Scientist: The target is a bulb-type lectin domain-containing protein from a flowering plant (Magnoliopsida): MASPARVTAILLILTLFSSEITAEDLLFNGESLNPNEFLENGPYRLIMQGDCNLVLYVNRSRALWSSRTNGRGTSCKATLQNNGNLVVLSGSDVIWTSNSARGPNQYRLIVQGDGNVVIYGAALWATNTVQSRRKRLL

The starting design is an 83-residue minibinder: QARSAGSGGLSAAERRMIRRALRAIARVARRDPRLAVRAFQEMLEEVEEFAGIEALYEIHADLDEEEQDAIRALYRRIVEERR

Modelled complex:
């Protein structure tokens, strides 16, 4: 349960360290860009615009790519689904898709420093020999 | 799925908020490690209480290597201070 009381320290940290918070350059599966939210790496910005167009800009001015969905919905969001598909949604309506579904796994969408935007999947092979449920923090 | 795997009560929005806070702490650690330790301590205690330490491990793994190393160093300082 996510209540204001249980995230008080985290909200304080975000407030006190606000000058250290920069736009992220990645989106994990299950996460979304809401209207006017963006990912950024250097001069490259991928933004879910309020006009329902998902656009990659260089220098916040020249479009390198777009979903070509301007005007096709309201309050659209771009969601990286747990199956690896990137979708632009207007409510429950799918407006656009990357057509990259591969099945449930760990995915991330990255705006790269070279100006490319790439969806990366999880590891393709492992021995599956993890000996502890604790991930290495140290 | 409305929630990340393994987090009992941790929504995707909460996970993202924790990640952003960890990244900010990692950046502060470079110039003010004492402040970063205190901030990380408070965050660690809060996340352990409502989501469990495994949620923090998952989010830490999502950071880049430099950020991961910074957070590991803060954790070591906390462990050393408790001895």
């Amino acid at each position: 349960m996510a209540s204001p009381a249980r995230v008080t320290a985290i909200l304080l940290i975000l407030t006190l360290f606000s000058s250290e918070i920069t736009a992220e350059d990645l989106l994990f599966n299950g996460e979304s860009l809401n209207p006017n939210e963006f990912l950024e790496n250097g001069p490259y910005r991928l933004i879910m615009q309020g006009d329902c167009n998902l656009v990659l800009y260089v220098n916040r001015s020249r479009a390198l790519w777009s979903s070509r969905t301007n005007g096709r919905g309201t309050s659209c969001k771009a969601t990286l689904q747990n199956n690896g598909n990137l979708v632009v949604l207007s409510g429950s309506d799918v407006i656009w898709t990357s057509n990259s579904a591969r099945g449930p796994n760990q995915y991330r969408l990255i705006v790269q420093g070279d100006g490319n935007v790439v969806i990366y999947g999880a590891a393709l092979w492992a021995t599956n020999t993890v000996q502890s449920r604790r991930k290495r923090l140290l | 799925q409305a929630r990340s795997a393994g987090s009992g009560g941790l929504s995707a929005a909460e996970r993202r908020m924790i990640r952003r806070a960890l990244r900010a702490i990692a950046r502060v650690a470079r110039r003010d490690p004492r402040l970063a330790v205190r901030a990380f301590q408070e965050m660690l205690e809060e996340v352990e209480e409502f989501a469990g330490i495994e949620a923090l491990y998952e989010i830490h793994a999502d950071l880049d290597e430099e950020e991961q190393d910074a957070i590991r160093a803060l954790y070591r300082r906390i462990v050393e201070e408790r001895r």

Where do they meet?

Colleague: Binder helices 1 and 2 lie against the target's N-terminal helix, whose I10, I13, L14 and F17 form a hydrophobic face. Arginines on binder helix 1 reach the target's acidic E20, E24, E31 and E37. These structures, and every effect on binding, are computed guesses rather than measurements.

Scientist: What does F50M do in binder helix 2?

Colleague: Predicted binding is stronger, and this becomes the working design. Phenylalanine lies against target R6, V7 and I10, whereas methionine only grazes I10. A flexible side chain may let the binder settle better: its A12, R16 and R23 gain contacts with target G30, L27 and T22, although R31 stops packing against target E20.

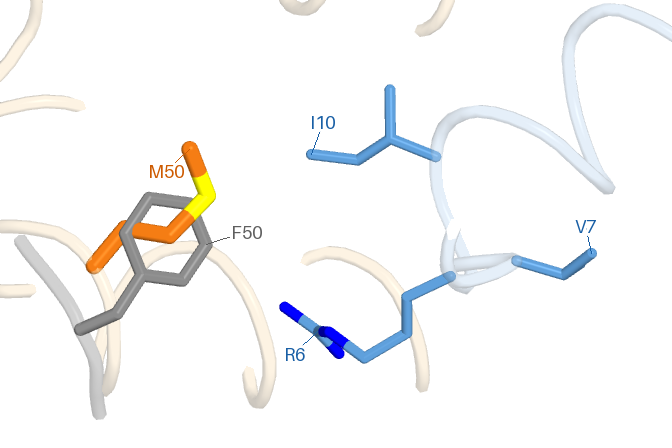
F50M beside target R6, V7 and I10, with the old side chain gray, the new one orange and target residues blue. The close-ups each come from a single predicted structure, whose polar contacts are dashed; a bond that most other predictions lack is treated as absent in the text.

Scientist: And L35M, in the same helix?

Colleague: It is predicted to be neutral, so leucine stays. Both hydrophobic side chains rest against target F17, which seems to accept either.

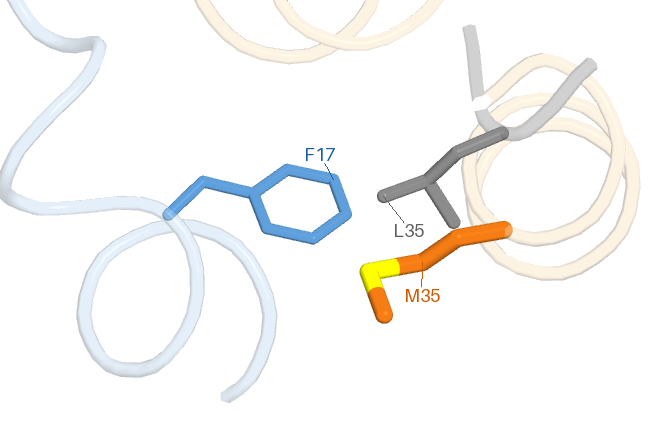
L35M beside target F17.

Scientist: What about V47E, also in helix 2?

Colleague: That variant ranks worse. Valine brushes target I10, and with glutamate the binder cannot be placed reliably. A charge beside that hydrophobic surface may be costly.

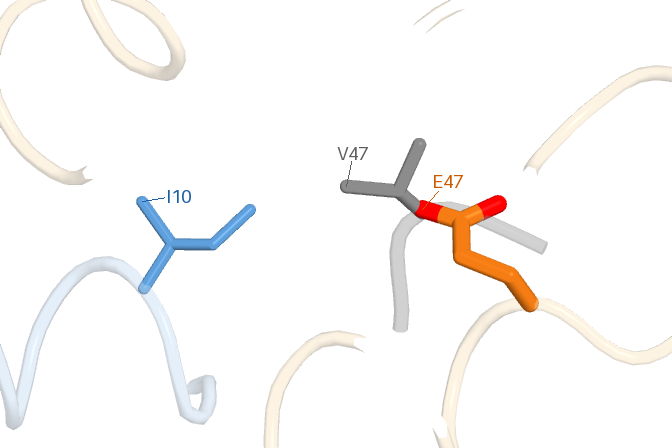
V47E near target I10, with the variant laid onto the earlier pose.

Scientist: And E48I next door?

Colleague: It is predicted to weaken binding. Neither side chain keeps a target contact, yet the binder shifts. Its R23 loses hydrogen bonds to target T22, and its A24 leaves target E20, so the effect looks indirect.

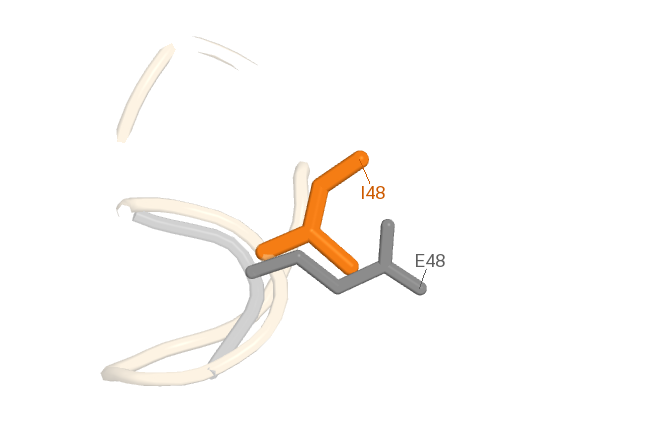
E48I, with the old binder laid onto the new pose and no target residue close enough to draw.

Scientist: What if M43V in helix 2 comes with D62Q in helix 3?

Colleague: The pair ranks better, and both join the working design. Position 43 still lightly touches target I10 and I13, and position 62 still meets target F28. One side chain shrinks and the other loses its charge, but the contacts don't explain the gain, and neither substitution can be credited alone.

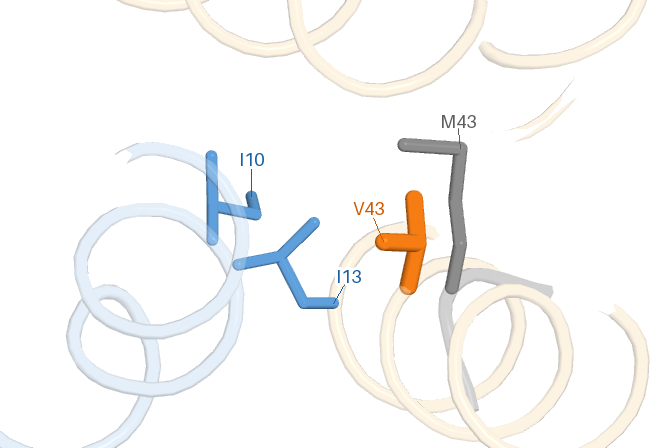
M43V beside target I10 and I13.

Scientist: How does R27S in helix 1 fare?

Colleague: Predicted binding is far weaker. Arginine lies against target E20 and T22, while the serine variant finds no dependable placement. Serine probably lacks the reach and positive charge that suit this acidic spot.

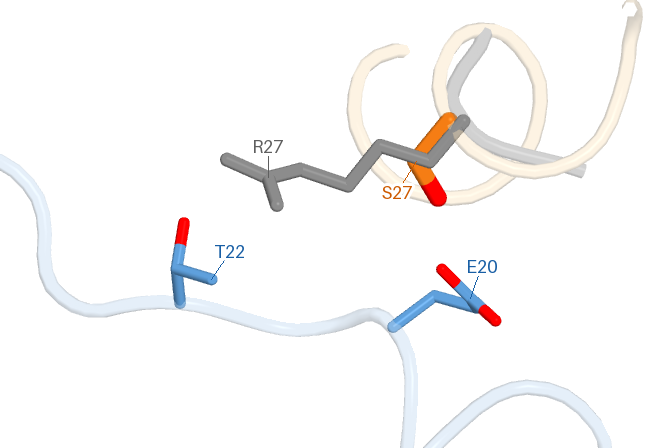
R27S near target E20 and T22, with the variant laid onto the earlier pose.

Scientist: Back in helix 3, what about Q62Y?

Colleague: It ranks far worse. Tyrosine contacts target F28 as glutamine does, but binder R23 loses its hydrogen bonds to target T22 and its packing against E24. The bulky ring may disturb that neighboring patch.

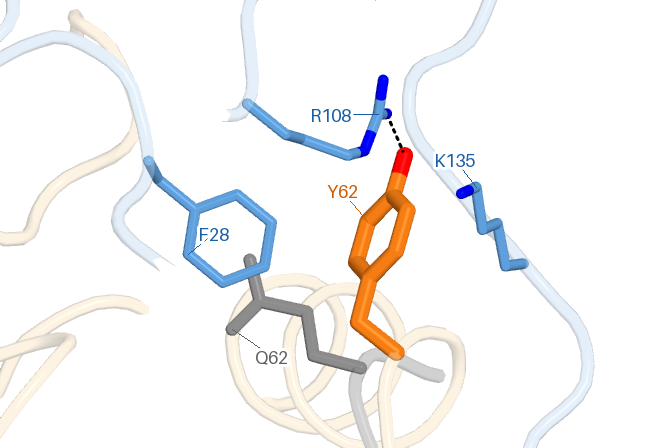
Q62Y with target F28, R108 and K135.

Scientist: And H60Y in that helix?

Colleague: The substitution is predicted to be deleterious. Neither histidine nor tyrosine touches the target consistently here, so the contacts offer no explanation.

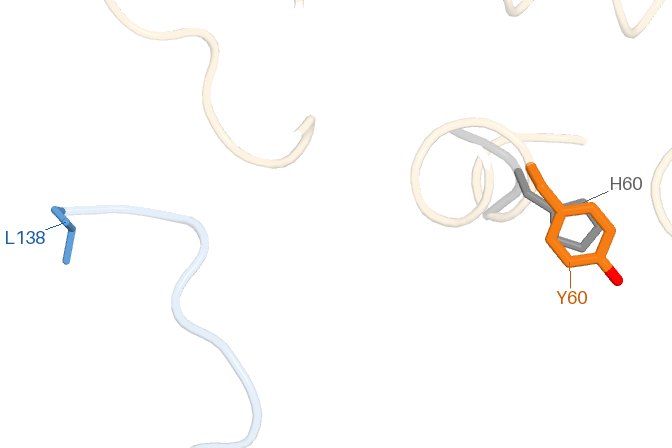
H60Y near target L138.

Scientist: What happens with R72P in helix 4?

Colleague: Predicted binding is weaker. Arginine rests against L138 at the target's C-terminus, and proline gives up that contact. Lacking a backbone amide hydrogen, proline may also disrupt the binder's helix.

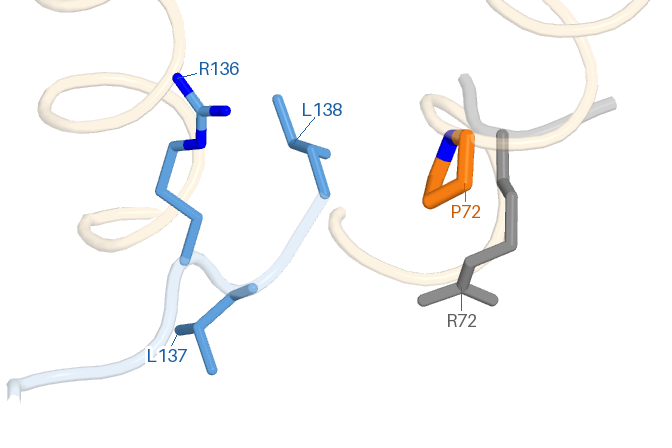
R72P with target R136, L137 and L138.

Scientist: How about E46I in helix 2?

Colleague: It ranks worse. Glutamate hydrogen-bonds to the target backbone from V7 through I10, apparently capping the start of the helix, where amide groups need partners. Isoleucine touches target R6 and I10 but cannot make those bonds. Binder M50 gains contact with target A2, while M17 loses target L14.

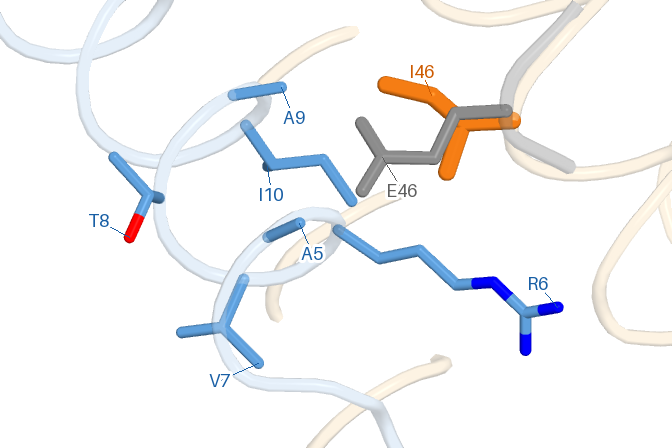
E46I beside target A5 through I10.

Scientist: And M17A in helix 1?

Colleague: That is predicted to weaken binding. Methionine spans target V7, I10, L11 and L14, whereas alanine scarcely reaches I10 and L14, probably leaving hydrophobic surface uncovered. Binder E46 also loses its hydrogen bond to the backbone of target I10.

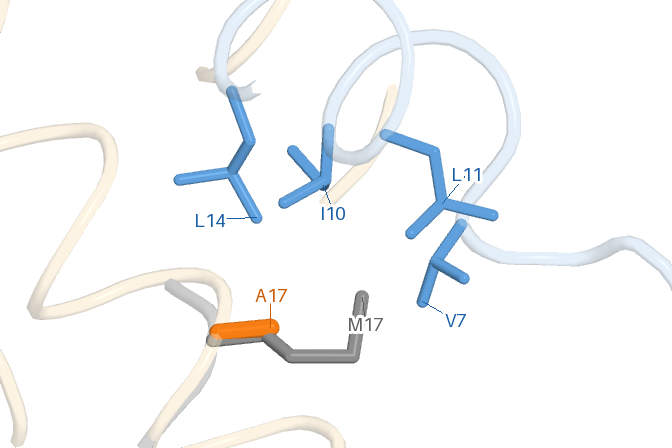
M17A with target V7, I10, L11 and L14.

Scientist: Returning to position 46, what does E46M do?

Colleague: Predicted binding is far weaker. Methionine lies against target R6, A9 and I10, but glutamate's backbone bonds vanish, as do those from binder R23 to target T22. Hydrophobic contact again seems a poor replacement for the cap.

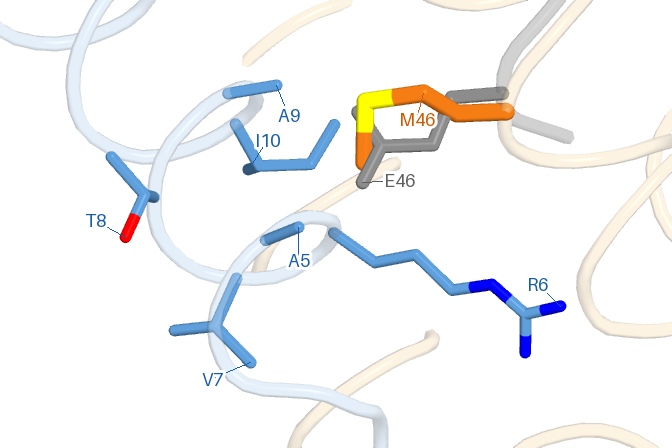
E46M beside target A5 through I10.

Scientist: What about A24L in helix 1?

Colleague: It is predicted to be strongly deleterious. Alanine sits against target F17 and E20, and with leucine the binder's position becomes uncertain. The helices probably approach too closely here for a larger side chain.

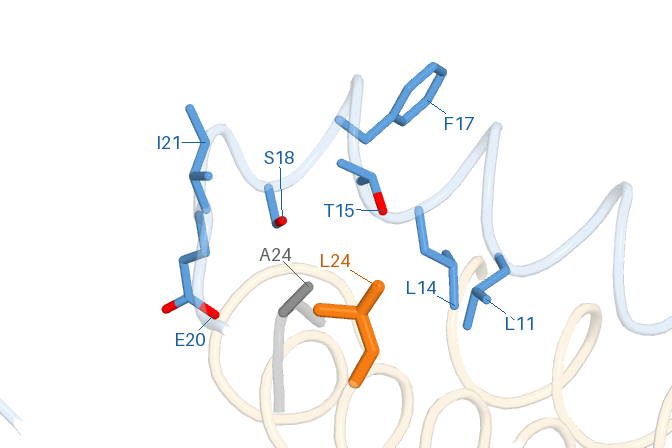
A24L near target L14, F17, E20 and I21, with the variant laid onto the earlier pose.

Scientist: And R20I, one turn earlier?

Colleague: This substitution is predicted to be beneficial and enters the working design. Arginine only skims target L14, I21 and E24, while isoleucine nestles against L14 and I21. Despite the acid nearby, this position appears better served by matching those two hydrophobic residues.

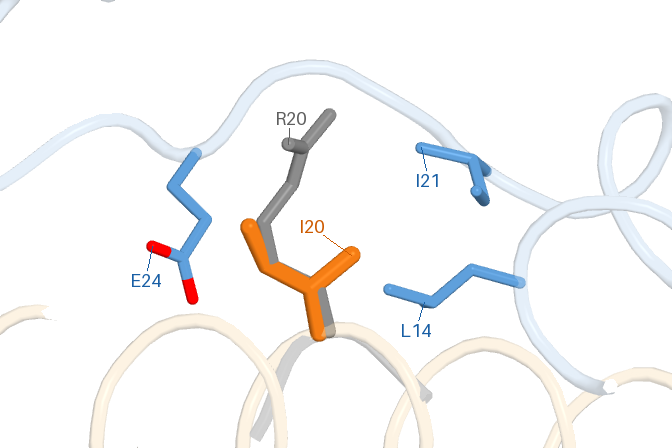
R20I with target L14, I21 and E24.

Scientist: What does the charge reversal E49R do in helix 2?

Colleague: It is predicted to strengthen binding and is carried forward. Glutamate has no lasting target contact, whereas arginine donates a hydrogen bond to the backbone of target R6. The backbone of binder G9 also bonds to R6, and binder E14 gains packing against target A2 and R6. A better hold on this end plausibly outweighs binder E46's lost packing against target I10.

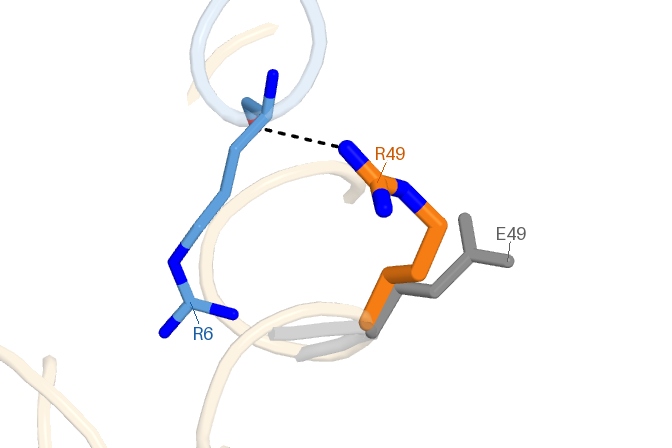
E49R beside target R6.

Scientist: How does A21G in helix 1 compare?

Colleague: It ranks worse. Alanine's methyl group meets target L14, while glycine hardly touches I10 and L14. Binder M17 loses target I10 and L11, and R72 loses target L137, although binder E14 and R27 gain contacts. Glycine may both leave a gap and loosen the helix.

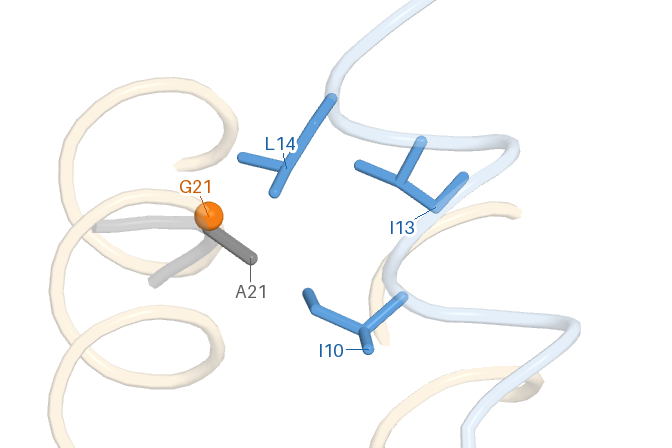
A21G with target I10, I13 and L14.

Scientist: And V43Y in helix 2?

Colleague: Predicted binding is far weaker. Valine now fits against target I10, and the tyrosine variant has no reliable placement. Since methionine and valine are both accommodated, the rigid ring is probably too bulky.

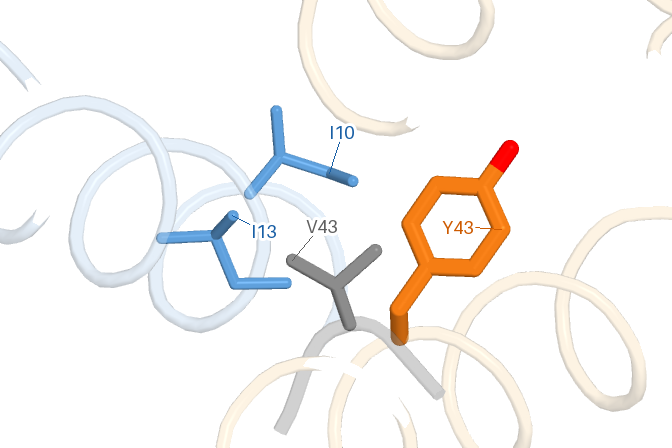
V43Y near target I10 and I13, with the variant laid onto the earlier pose.

Scientist: What does E46I do now that the binder has I20 and R49?

Colleague: It ranks far worse than this working design. Isoleucine touches target A9 and I10 but forfeits glutamate's bonds to the backbone of T8 and A9. Binder R27 gains target T22, but the G9 and E14 contacts that arrived with R49 disappear, suggesting that they depend on the cap.

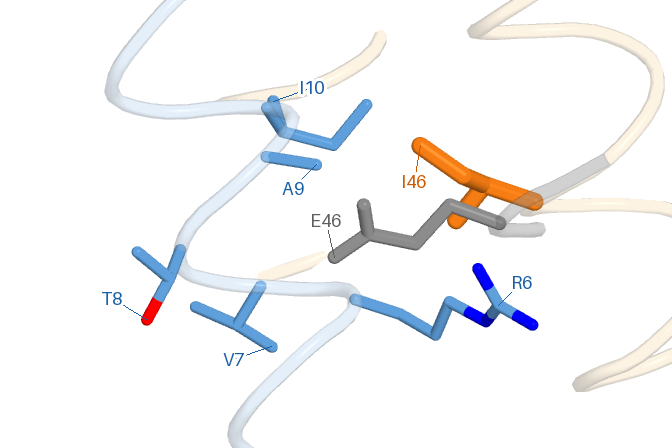
E46I beside target R6 through I10.

Scientist: What about A5L in the binder's N-terminal loop together with A21Y in helix 1?

Colleague: Together they are predicted to be strongly deleterious. Leucine loses alanine's faint contacts with target N29, N82 and Q106, and tyrosine meets target I21 instead of L14. The binder shifts: its A24 gains target I21, while its G9, A12 and E14 lose contacts. Crowding by tyrosine is plausible, but neither substitution is isolated.

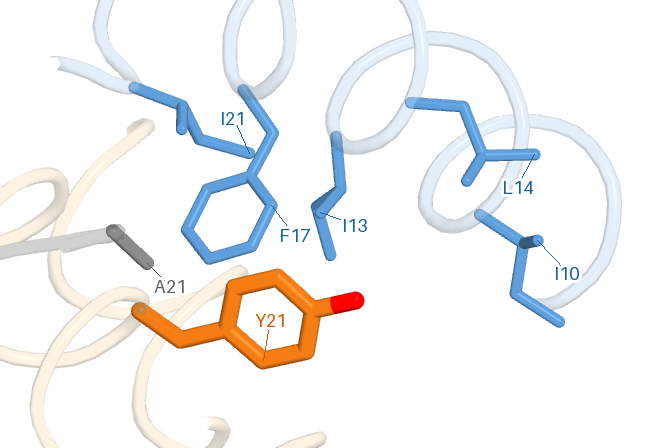
A21Y with target I10, I13, L14, F17 and I21.

Scientist: Which design ranks best overall?

Colleague: The one carrying R20I, M43V, E49R, F50M and D62Q. It ranks far better than the start, and its interface is predicted with confidence.

Its sequence is: QARSAGSGGLSAAERRMIRIALRAIARVARRDPRLAVRAFQEVLEEVERMAGIEALYEIHAQLDEEEQDAIRALYRRIVEERR

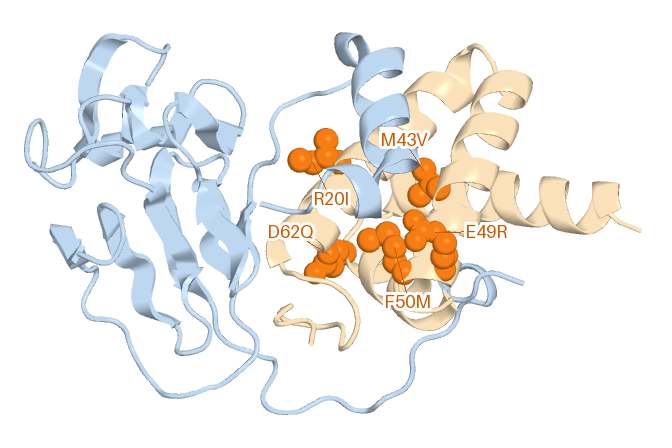
The whole final complex, with the target pale blue, the binder pale orange and side chains that differ from the start as orange spheres.

Scientist: So what does this target want from a binder?

Colleague: The predictions favor a closely fitted hydrophobic surface along the target's N-terminal helix. Binder M17 covers target V7, I10, L11 and L14, and binder I20 meets target L14 and I21. Alanine suits binder positions 21 and 24, while either leucine or methionine serves at 35. Methionine is preferred to phenylalanine at 50, and V43 with Q62 is favored as a pair.

Around that surface, they favor polar anchors. At the start of the target helix, binder E46 accepts hydrogen bonds from the backbone and R49 donates one. At the other end, binder R27 pairs with target E20. Binder R16, R19, R23 and R31 also engage the acidic region, though no variant probes them.

They disfavor replacing binder E46 with a hydrophobic residue, shortening M17 or R27, and adding bulk at 24. Also best avoided are tyrosine at 43, 60 or 62, glutamate at 47, isoleucine at 48, and the helix breakers glycine at 21 and proline at 72.